Fitting a nanobody to a LuxR family transcriptional regulator

How does a binder cover a surface where oily rings lie right beside charged groups? Rings are readily buried, while charges give up their water reluctantly. That was the problem at this site on a LuxR family transcriptional regulator from Pseudomonadota.

The target sequence: MKSDSAIFSFIENFPTSASLKTADTGKYIANNIHNSIQFGIKNPKDLEGLTIQDVKFNQKDWGIRYAQLIQDLDRSARENKSHVMGRHQFLDDCGEAQVEEMIKFPILGSRGNILGIVTYRNDITRTLPPIEIYRLNRGFYGASESINRVLIYFGIEKYFFAPLTDAQIQFFC

The starting nanobody: QLQLVESGGGLVQAGGSMRLSCAASRNTIDLYMGWHRQAPGKQRELVAKIKYERANYADSVKGRFTISRDNTKNTVYLQMNSLKVEDTAVYYCAAKGNFSGLAYWGQGTQVTVSS

Co-folded model of the target and the binder:
């Protein structure tokens, strides 16, 4: 990478997960603390030279599909030489359904060659209205449990005669 | 690297109140932040967790403890009221992302509740 500190400064200072990787092999060149924490990497530098396939996710089958999504978006950004955007739904490690928005930008040199791919991710679950939170939960839970989770998510479960459920008390979750 | 530093622990009489603080070295808005405790001879247990404004509590502290966060100070708090002798433990601040099982832990702060 040429001495373009603006790209590295953007990555470091971005308020959510951000990274830079090689366009051809998908090897991480840089990432910020937010990205490394989400991937379970204590020091951001420890991700450098690795690919998404080297990241160990708590949910193994989901992690395989997530890595494939990332590689597909990387390929699309590289082949089209343009930004791509994707959203995906997942259960986090605590069983909470979330929607993540991922945006990838190819970084083009002056000759139109790809210098790398910048990625950033945002949790957009909080922007969803109640009906969409219900639909999100229906991707992972049955109708009754999904209703319960919507009520808990918005803090209105106390307006019903019976508490719906308290499903917690895992080590962190 | 993310660093978590707890403060505010000490000695308090049963029925009293105490507030723990956890200062993070970085913005933690997109992380689960939590408090765990470990009494002598027992396993570490979750006390409370928070992500954004959503909080969850262990049954043993529900109604007595409140977790909160101030994102402008990168700090998470645990307000402990109506303290009981059985609340005596080392209290640890913890942070966890969404995708991995790894958690980041503070050094712990001792809370001792005397009768």
């Amino acid at each position: 990478m040429k001495s373009d500190s603006a790209i590295f400064s953007f990555i470091e200072n971005f308020p959510t997960s951000a990274s830079l990787k090689t366009a051809d092999t998908g090897k991480y060149i840089a990432n910020n603390i937010h990205n490394s924490i989400q991937f379970g990497i204590k020091n951001p530098k420890d991700l450098e030279g690795l690919t998404i396939q080297d990241v160990k996710f708590n949910q193994k089958d989901w992690g395989i599909r997530y890595a494939q999504l990332i590689q597909d978006l990387d390929r699309s950004a590289r082949e089209n030489k343009s930004h791509v955007m994707g959203r995906h739904q997942f259960l986090d490690d605590c069983g909470e359904a979330q929607v993540e928005e991922m945006i990838k930008f190819p970084i083009l040199g002056s000759r139109g060659n790809i210098l790398g791919i910048v990625t950033y991710r945002n949790d957009i679950t909080r922007t969803l209205p109640p009906i969409e939170i219900y639909r999100l939960n229906r991707g992972f839970y049955g109708a009754s449990e999904s209703i319960n989770r919507v009520l808990i998510y918005f803090g209105i479960e106390k307006y019903f005669f019976a508490p719906l459920t308290d499903a917690q008390i895992q080590f962190f979750c | 690297q993310l660093q978590l530093v707890e403060s505010g622990g000490g000695l308090v009489q049963a029925g009293g109140s105490m507030r723990l603080s956890c200062a993070a070295s970085r913005n933690t808005i997109d992380l689960y932040m939590g408090w765990h405790r470990q009494a002598p001879g027992k396993q570490r247990e979750l006390v409370a967790k928070i992500k954004y404004e959503r909080a969850n509590y262990a049954d043993s502290v529900k109604g007595r403890f409140t977790i909160s966060r101030d994102n402008t100070k990168n700090t998470v708090y645990l307000q402990m009221n109506s303290l009981k002798v059985e609340d005596t433990a080392v209290y640890y601040c913890a942070a966890k992302g969404n995708f991995s099982g790894l958690a980041y832990w503070g050094q712990g702060t001792q809370v001792t509740v005397s009768s």

Every structure and every effect on binding came from computational prediction, and none was measured. Residues are numbered sequentially along each chain, without an antibody numbering scheme, and all swaps were in the binder.

1. The first mutant was p.Lys49Asp, in CDR2, where the lysine rested against the target's terminal Cys173. After this swap, predicted affinity was far lower, and the starting design remained the running best. The mutant could not be placed reliably on the target, so no contacts explained the loss, though a negative charge may have been unwelcome near the target's C-terminus.

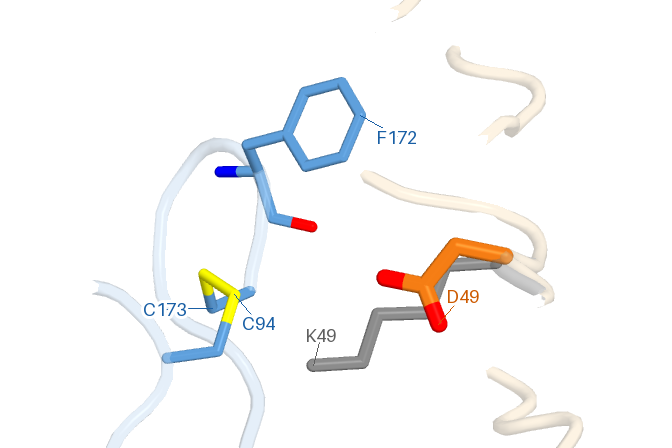
The p.Lys49Asp mutant laid onto the earlier design's pose, with the old side chain gray, the new one orange, and target Cys94, Phe172 and Cys173 blue. Each close-up shows one of several predicted models, with close polar atoms joined by dashes; the discussion ignores those that don't recur across predictions.

2. Next came p.Tyr32Lys + p.Asn98Tyr. In CDR1, Tyr32 hydrogen-bonded to target Asp92 and touched Cys94 and Phe172; in CDR3, Asn98 met target Gln38, Phe90, Asp92 and Asp93. Engineered into the running best, the pair tightened predicted binding and was carried forward. Lys32 formed salt bridges with target Asp92 and Asp93, while Tyr98 kept the backbone hydrogen bonds and reached target Asp123. Charge pairing and longer reach could each have helped.

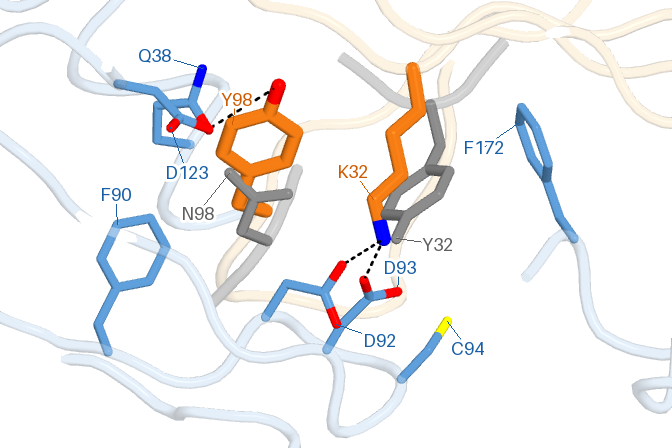
The p.Tyr32Lys + p.Asn98Tyr swaps among target Gln38, Phe90, Asp92, Asp93, Asp123 and Phe172.

3. The mutant p.Lys96Tyr + p.Tyr98Val replaced that new tyrosine and a CDR3 lysine that paired with target Asp93 and bonded to the backbone of target Phe172. With these swaps, affinity was expected to decrease, and neither was kept. The binder shifted, Tyr96 only grazed target Ile37, and Val98 fell short of target Asp123. Binder Lys32 also let go of target Asp93, so leaving that acid unpaired was one plausible cost.

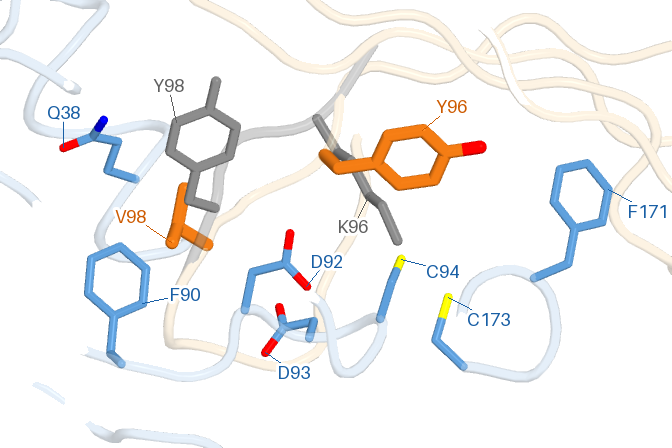
The p.Lys96Tyr + p.Tyr98Val swaps near target Gln38, Phe90, Asp92 and Asp93.

4. In p.Lys51Asn + p.Ala103Ile, the CDR2 lysine had bridged target Asp92 and Glu96, and the CDR3 alanine had touched target Phe172. After both swaps, computed affinity was far lower, and the running best stood. No trustworthy complex emerged. Lost charge pairing was a possible cause, but this mutant could not separate the two changes.

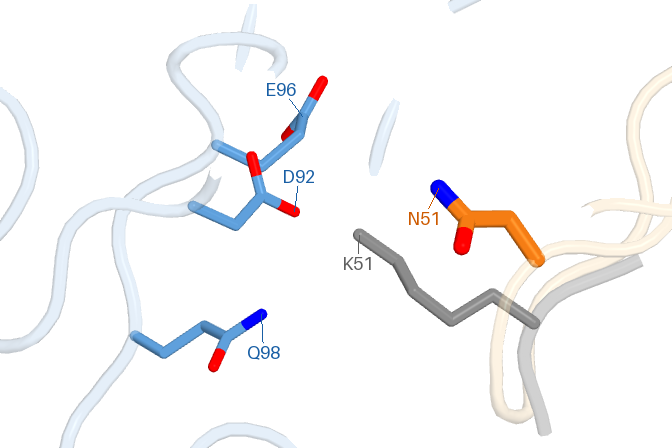
The p.Lys51Asn swap of the double mutant, with target Asp92, Glu96 and Gln98.

5. Then came p.Lys49Met + p.Ala55Thr, both in CDR2. Lys49 bonded to the backbone of target Cys173, while Ala55 had no lasting partner. Built into the running best, the pair left modelled binding about the same and was not adopted. Met49 lay against target Phe171 and Phe172, and Thr55 brushed the former. The new nonpolar contact may have offset lost hydrogen bonds.

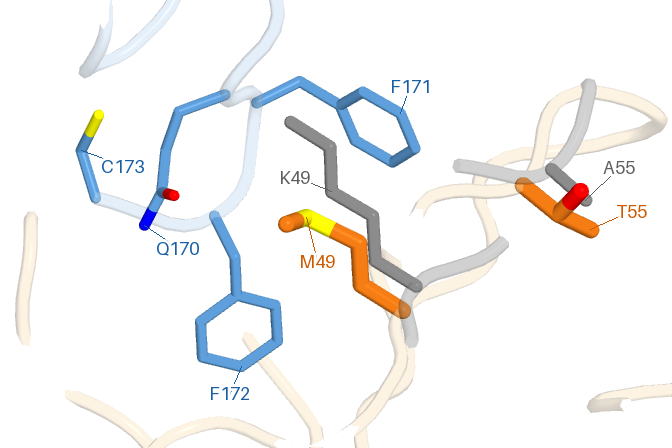
The p.Lys49Met + p.Ala55Thr swaps beside target Gln170, Phe171, Phe172 and Cys173.

6. The swap p.Lys51Asn was now made alone, removing the lysine that paired with target Asp92 and Glu96. In that event, affinity was predicted to decrease, so the lysine stayed. Asn51 scarcely reached target Gln98, suggesting that a short, neutral amide could not serve this acidic patch. The loss was smaller than in the fourth mutant.

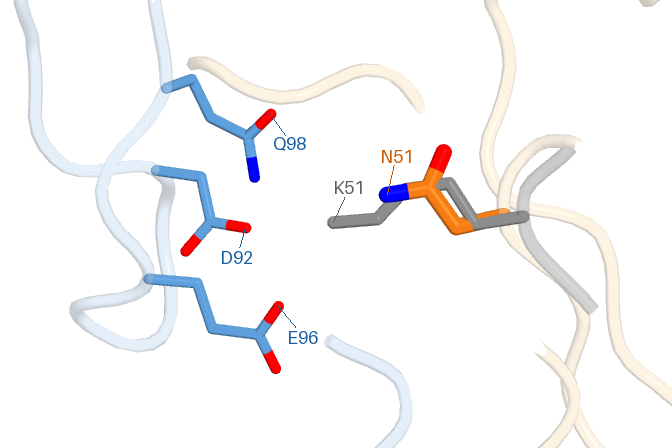
The lone p.Lys51Asn swap, with target Asp92, Glu96 and Gln98.

7. The mutant p.Tyr98His changed the ring lying against target Phe90, Asp92 and Asp123. After the swap, predicted affinity was lower, and tyrosine was retained. His98 kept the backbone bonds but lost target Asp92 and Asp123, while binder Lys51 traded its salt bridges for one to target Asp123. The smaller ring probably filled this space less well.

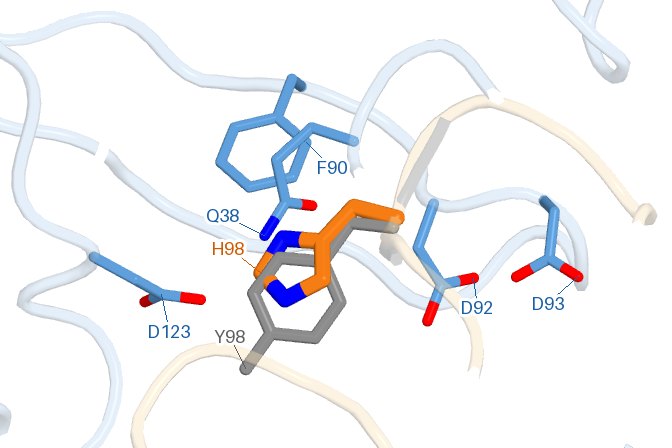
The p.Tyr98His swap among target Gln38, Phe90, Asp92, Asp93 and Asp123.

8. In p.Arg26Val + p.Lys49Met, the CDR1 arginine had leaned on target Ile33, and the lysine on target Cys173. Introduced together, the swaps tightened computed binding, and this mutant became the running best. Val26 touched target Ile33 and His34, and Met49 settled on target Phe172. Nonpolar side chains plausibly suited these neighbours better than charged ones, although neither swap was tested alone.

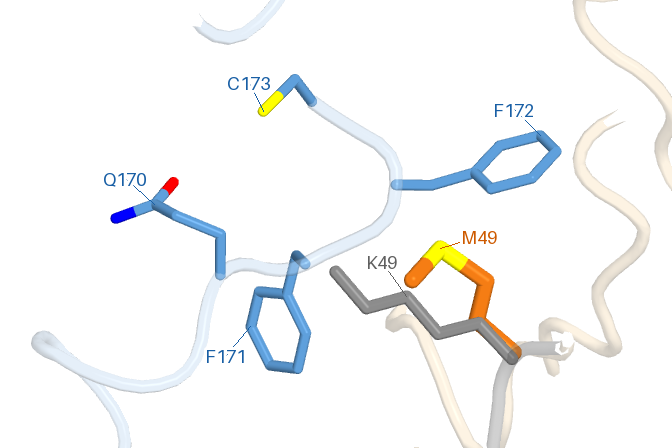
The p.Lys49Met swap beside target Gln170, Phe171, Phe172 and Cys173.

9. The next mutant was p.Leu31Val + p.Lys96Ile. Leu31, in CDR1, touched target Ile37, and Lys96 held target Asp93 and Phe172. Given these swaps, affinity was expected to fall steeply, and both were dropped. Val31 still reached target Ile37, but Ile96 found no stable partner, and binder Lys32 lost target Asp93. As in the third mutant, suspicion fell on the missing lysine, without proof.

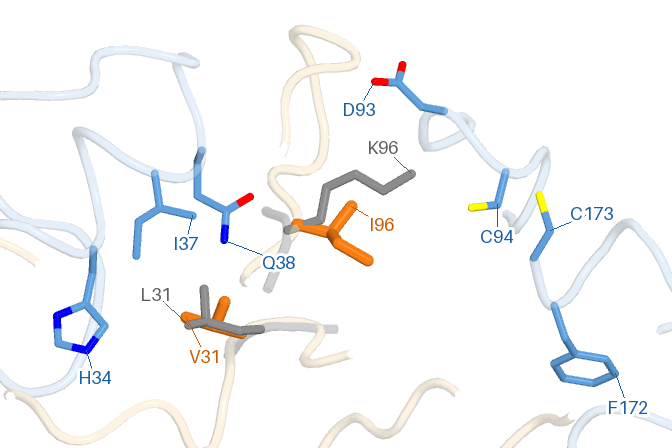
The p.Leu31Val + p.Lys96Ile swaps near target Ile37, Gln38, Asp93 and Phe172.

10. In p.Met49Trp + p.Tyr104Glu, the methionine had rested on target Phe172, while the CDR3 tyrosine had contacted target Ile37, Lys42 and the Ile41 backbone. After these swaps, modelled affinity was lower, leaving the running best unchanged. Trp49 still met target Phe172, but Glu104 kept only target Lys42, with no salt bridge. Either the lost tyrosine contacts or tryptophan's bulk could have been responsible.

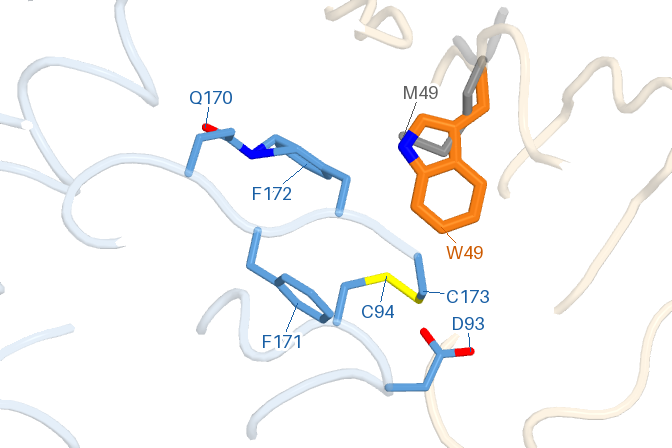
The p.Met49Trp swap near target Asp93, Cys94, Phe171, Phe172 and Cys173.

11. The mutant p.Asp30Leu + p.Ser100Thr altered CDR1 and CDR3 residues whose backbones both bonded to target Gln38. Placed in the running best, the pair loosened predicted binding and was set aside. Leu30 now touched target Asp123, Thr100 met target Phe39 and Gly40, and binder Leu31 lost target Ile37. The new packing apparently did not repay the lost backbone bonds.

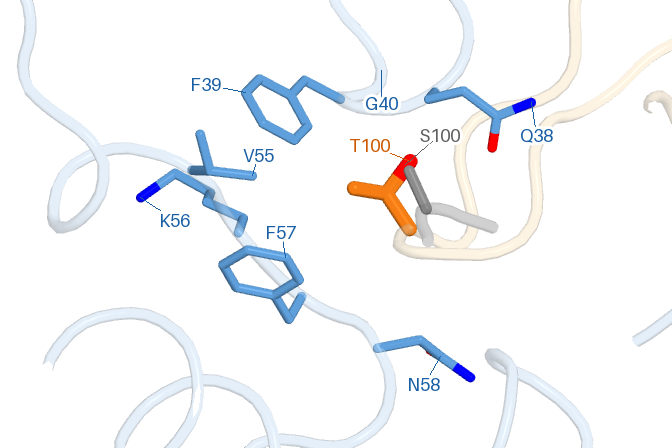
The p.Ser100Thr swap near target Gln38, Phe39, Gly40 and Asn58.

12. With p.Ala94Gly + p.Gly97Ser, two small CDR3 residues changed: the alanine had touched target Phe172, and the glycine had skimmed target Ile37, Gln38 and Asp93. Here affinity was predicted to decrease sharply, and the running best stood. Gly94 lost target Phe172, and Ser97 bonded to target Gln38 while binder Tyr98 lost its own bond there. Lost packing or an altered loop shape may have outweighed the gain.

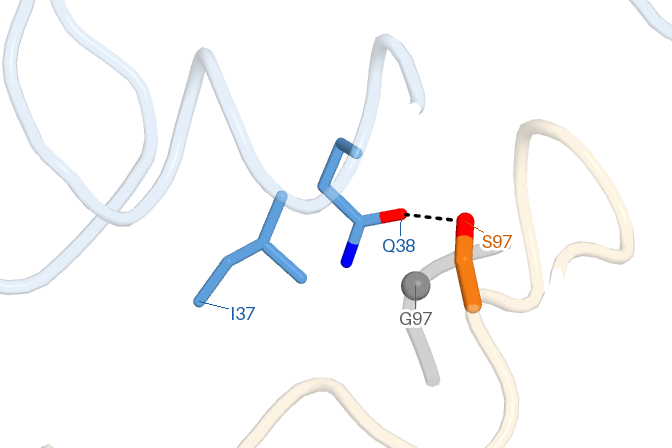
The p.Gly97Ser swap beside target Ile37 and Gln38.

13. The swap p.Tyr98Asn restored the starting residue where tyrosine now lay against target Gln38, Phe90, Asp92, Gln98 and Asp123. After this reversal, computed affinity was lower, so tyrosine stayed. Asn98 added a hydrogen bond to target Gln38 but gave up target Phe90, Gln98 and Asp123. Broad packing seemed to be the tyrosine's contribution, since its hydrogen bond to target Asp123 was already absent from the running best.

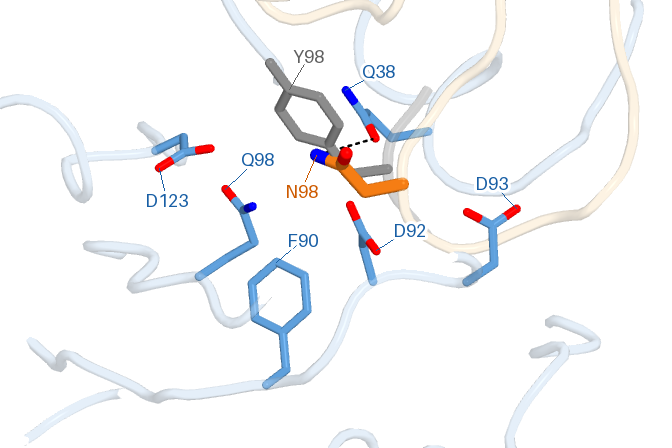
The p.Tyr98Asn swap among target Gln38, Phe90, Asp92, Asp93, Gln98 and Asp123.

14. The swap p.Ala103Ile was now made alone, at an alanine that by then only brushed target Phe172. Engineered into the running best, it tightened predicted binding and was kept. Ile103 packed against that ring, probably filling space that alanine left open. The same swap had been part of the much weaker fourth mutant, so its effect may have depended on the accompanying residues.

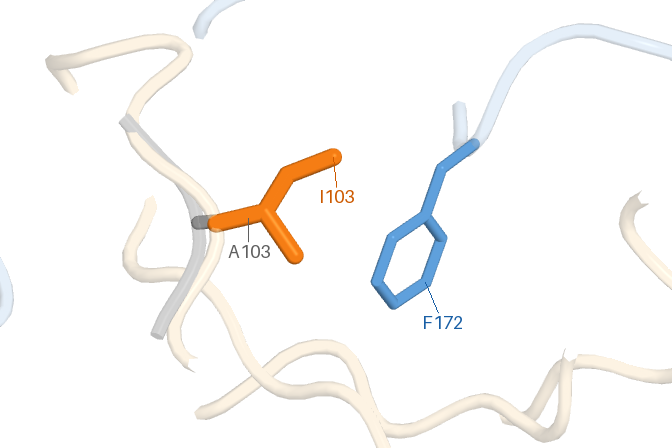
The p.Ala103Ile swap beside target Phe172.

15. The mutant p.Gly101Gln added a side chain where CDR3 passed lightly over target Asn58 and Asp93. With this swap, affinity was expected to drop greatly, and glycine was retained. Gln101 touched target Asn58 and bonded to target Asp93, but binder Tyr52 lost its hydrogen bonds to target Gln98 and Asp123, and binder Leu46 left target Ile169. Making room for glutamine may have disturbed the wider fit.

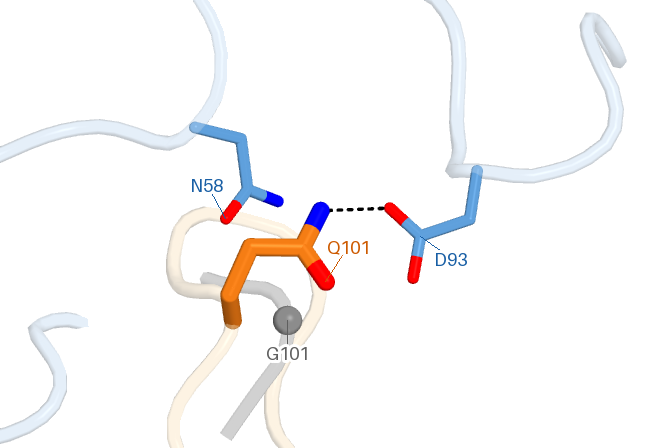
The p.Gly101Gln swap beside target Asn58 and Asp93.

The overall best was the fourteenth mutant, carrying p.Arg26Val + p.Tyr32Lys + p.Lys49Met + p.Asn98Tyr + p.Ala103Ile. It was predicted to bind far better than the start, through a confidently modelled interface.

Its sequence: QLQLVESGGGLVQAGGSMRLSCAASVNTIDLKMGWHRQAPGKQRELVAMIKYERANYADSVKGRFTISRDNTKNTVYLQMNSLKVEDTAVYYCAAKGYFSGLIYWGQGTQVTVSS

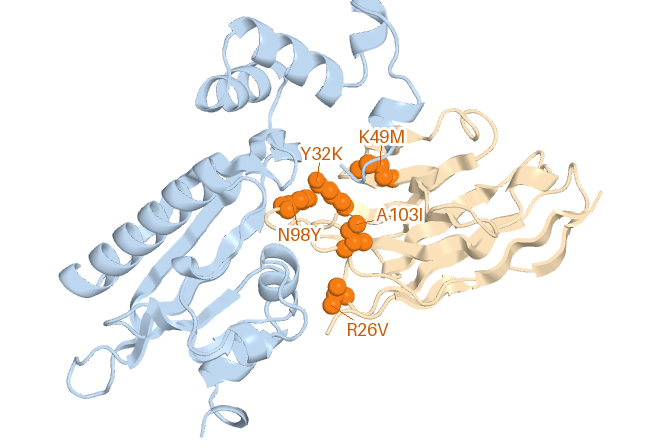
The whole final complex, with the target pale blue, the binder pale orange, and side chains that differ from the start as orange spheres.

So what did this target want? The predictions favored lysines at binder positions 32, 51 and 96, facing target Asp92, Asp93 and Glu96, although only Lys51 was tested alone. Around target Phe172 they favored nonpolar side chains, most clearly binder Ile103, alongside Met49 and Ala94. At binder position 98, tyrosine outperformed histidine and asparagine. Binder Val26 and Tyr104 covered target Ile33 and Ile37, with support only from paired swaps, while binder Phe99 sat among the target's aromatic rings and was never varied.

The predictions argued against an acid at binder position 49, against removing the lysines from the acidic patch, and against glutamine in place of binder Gly101. More tentatively, they favored keeping binder Gly97 and the backbone bonds to target Gln38. A new local contact was a poor bargain when established ones were lost along with it.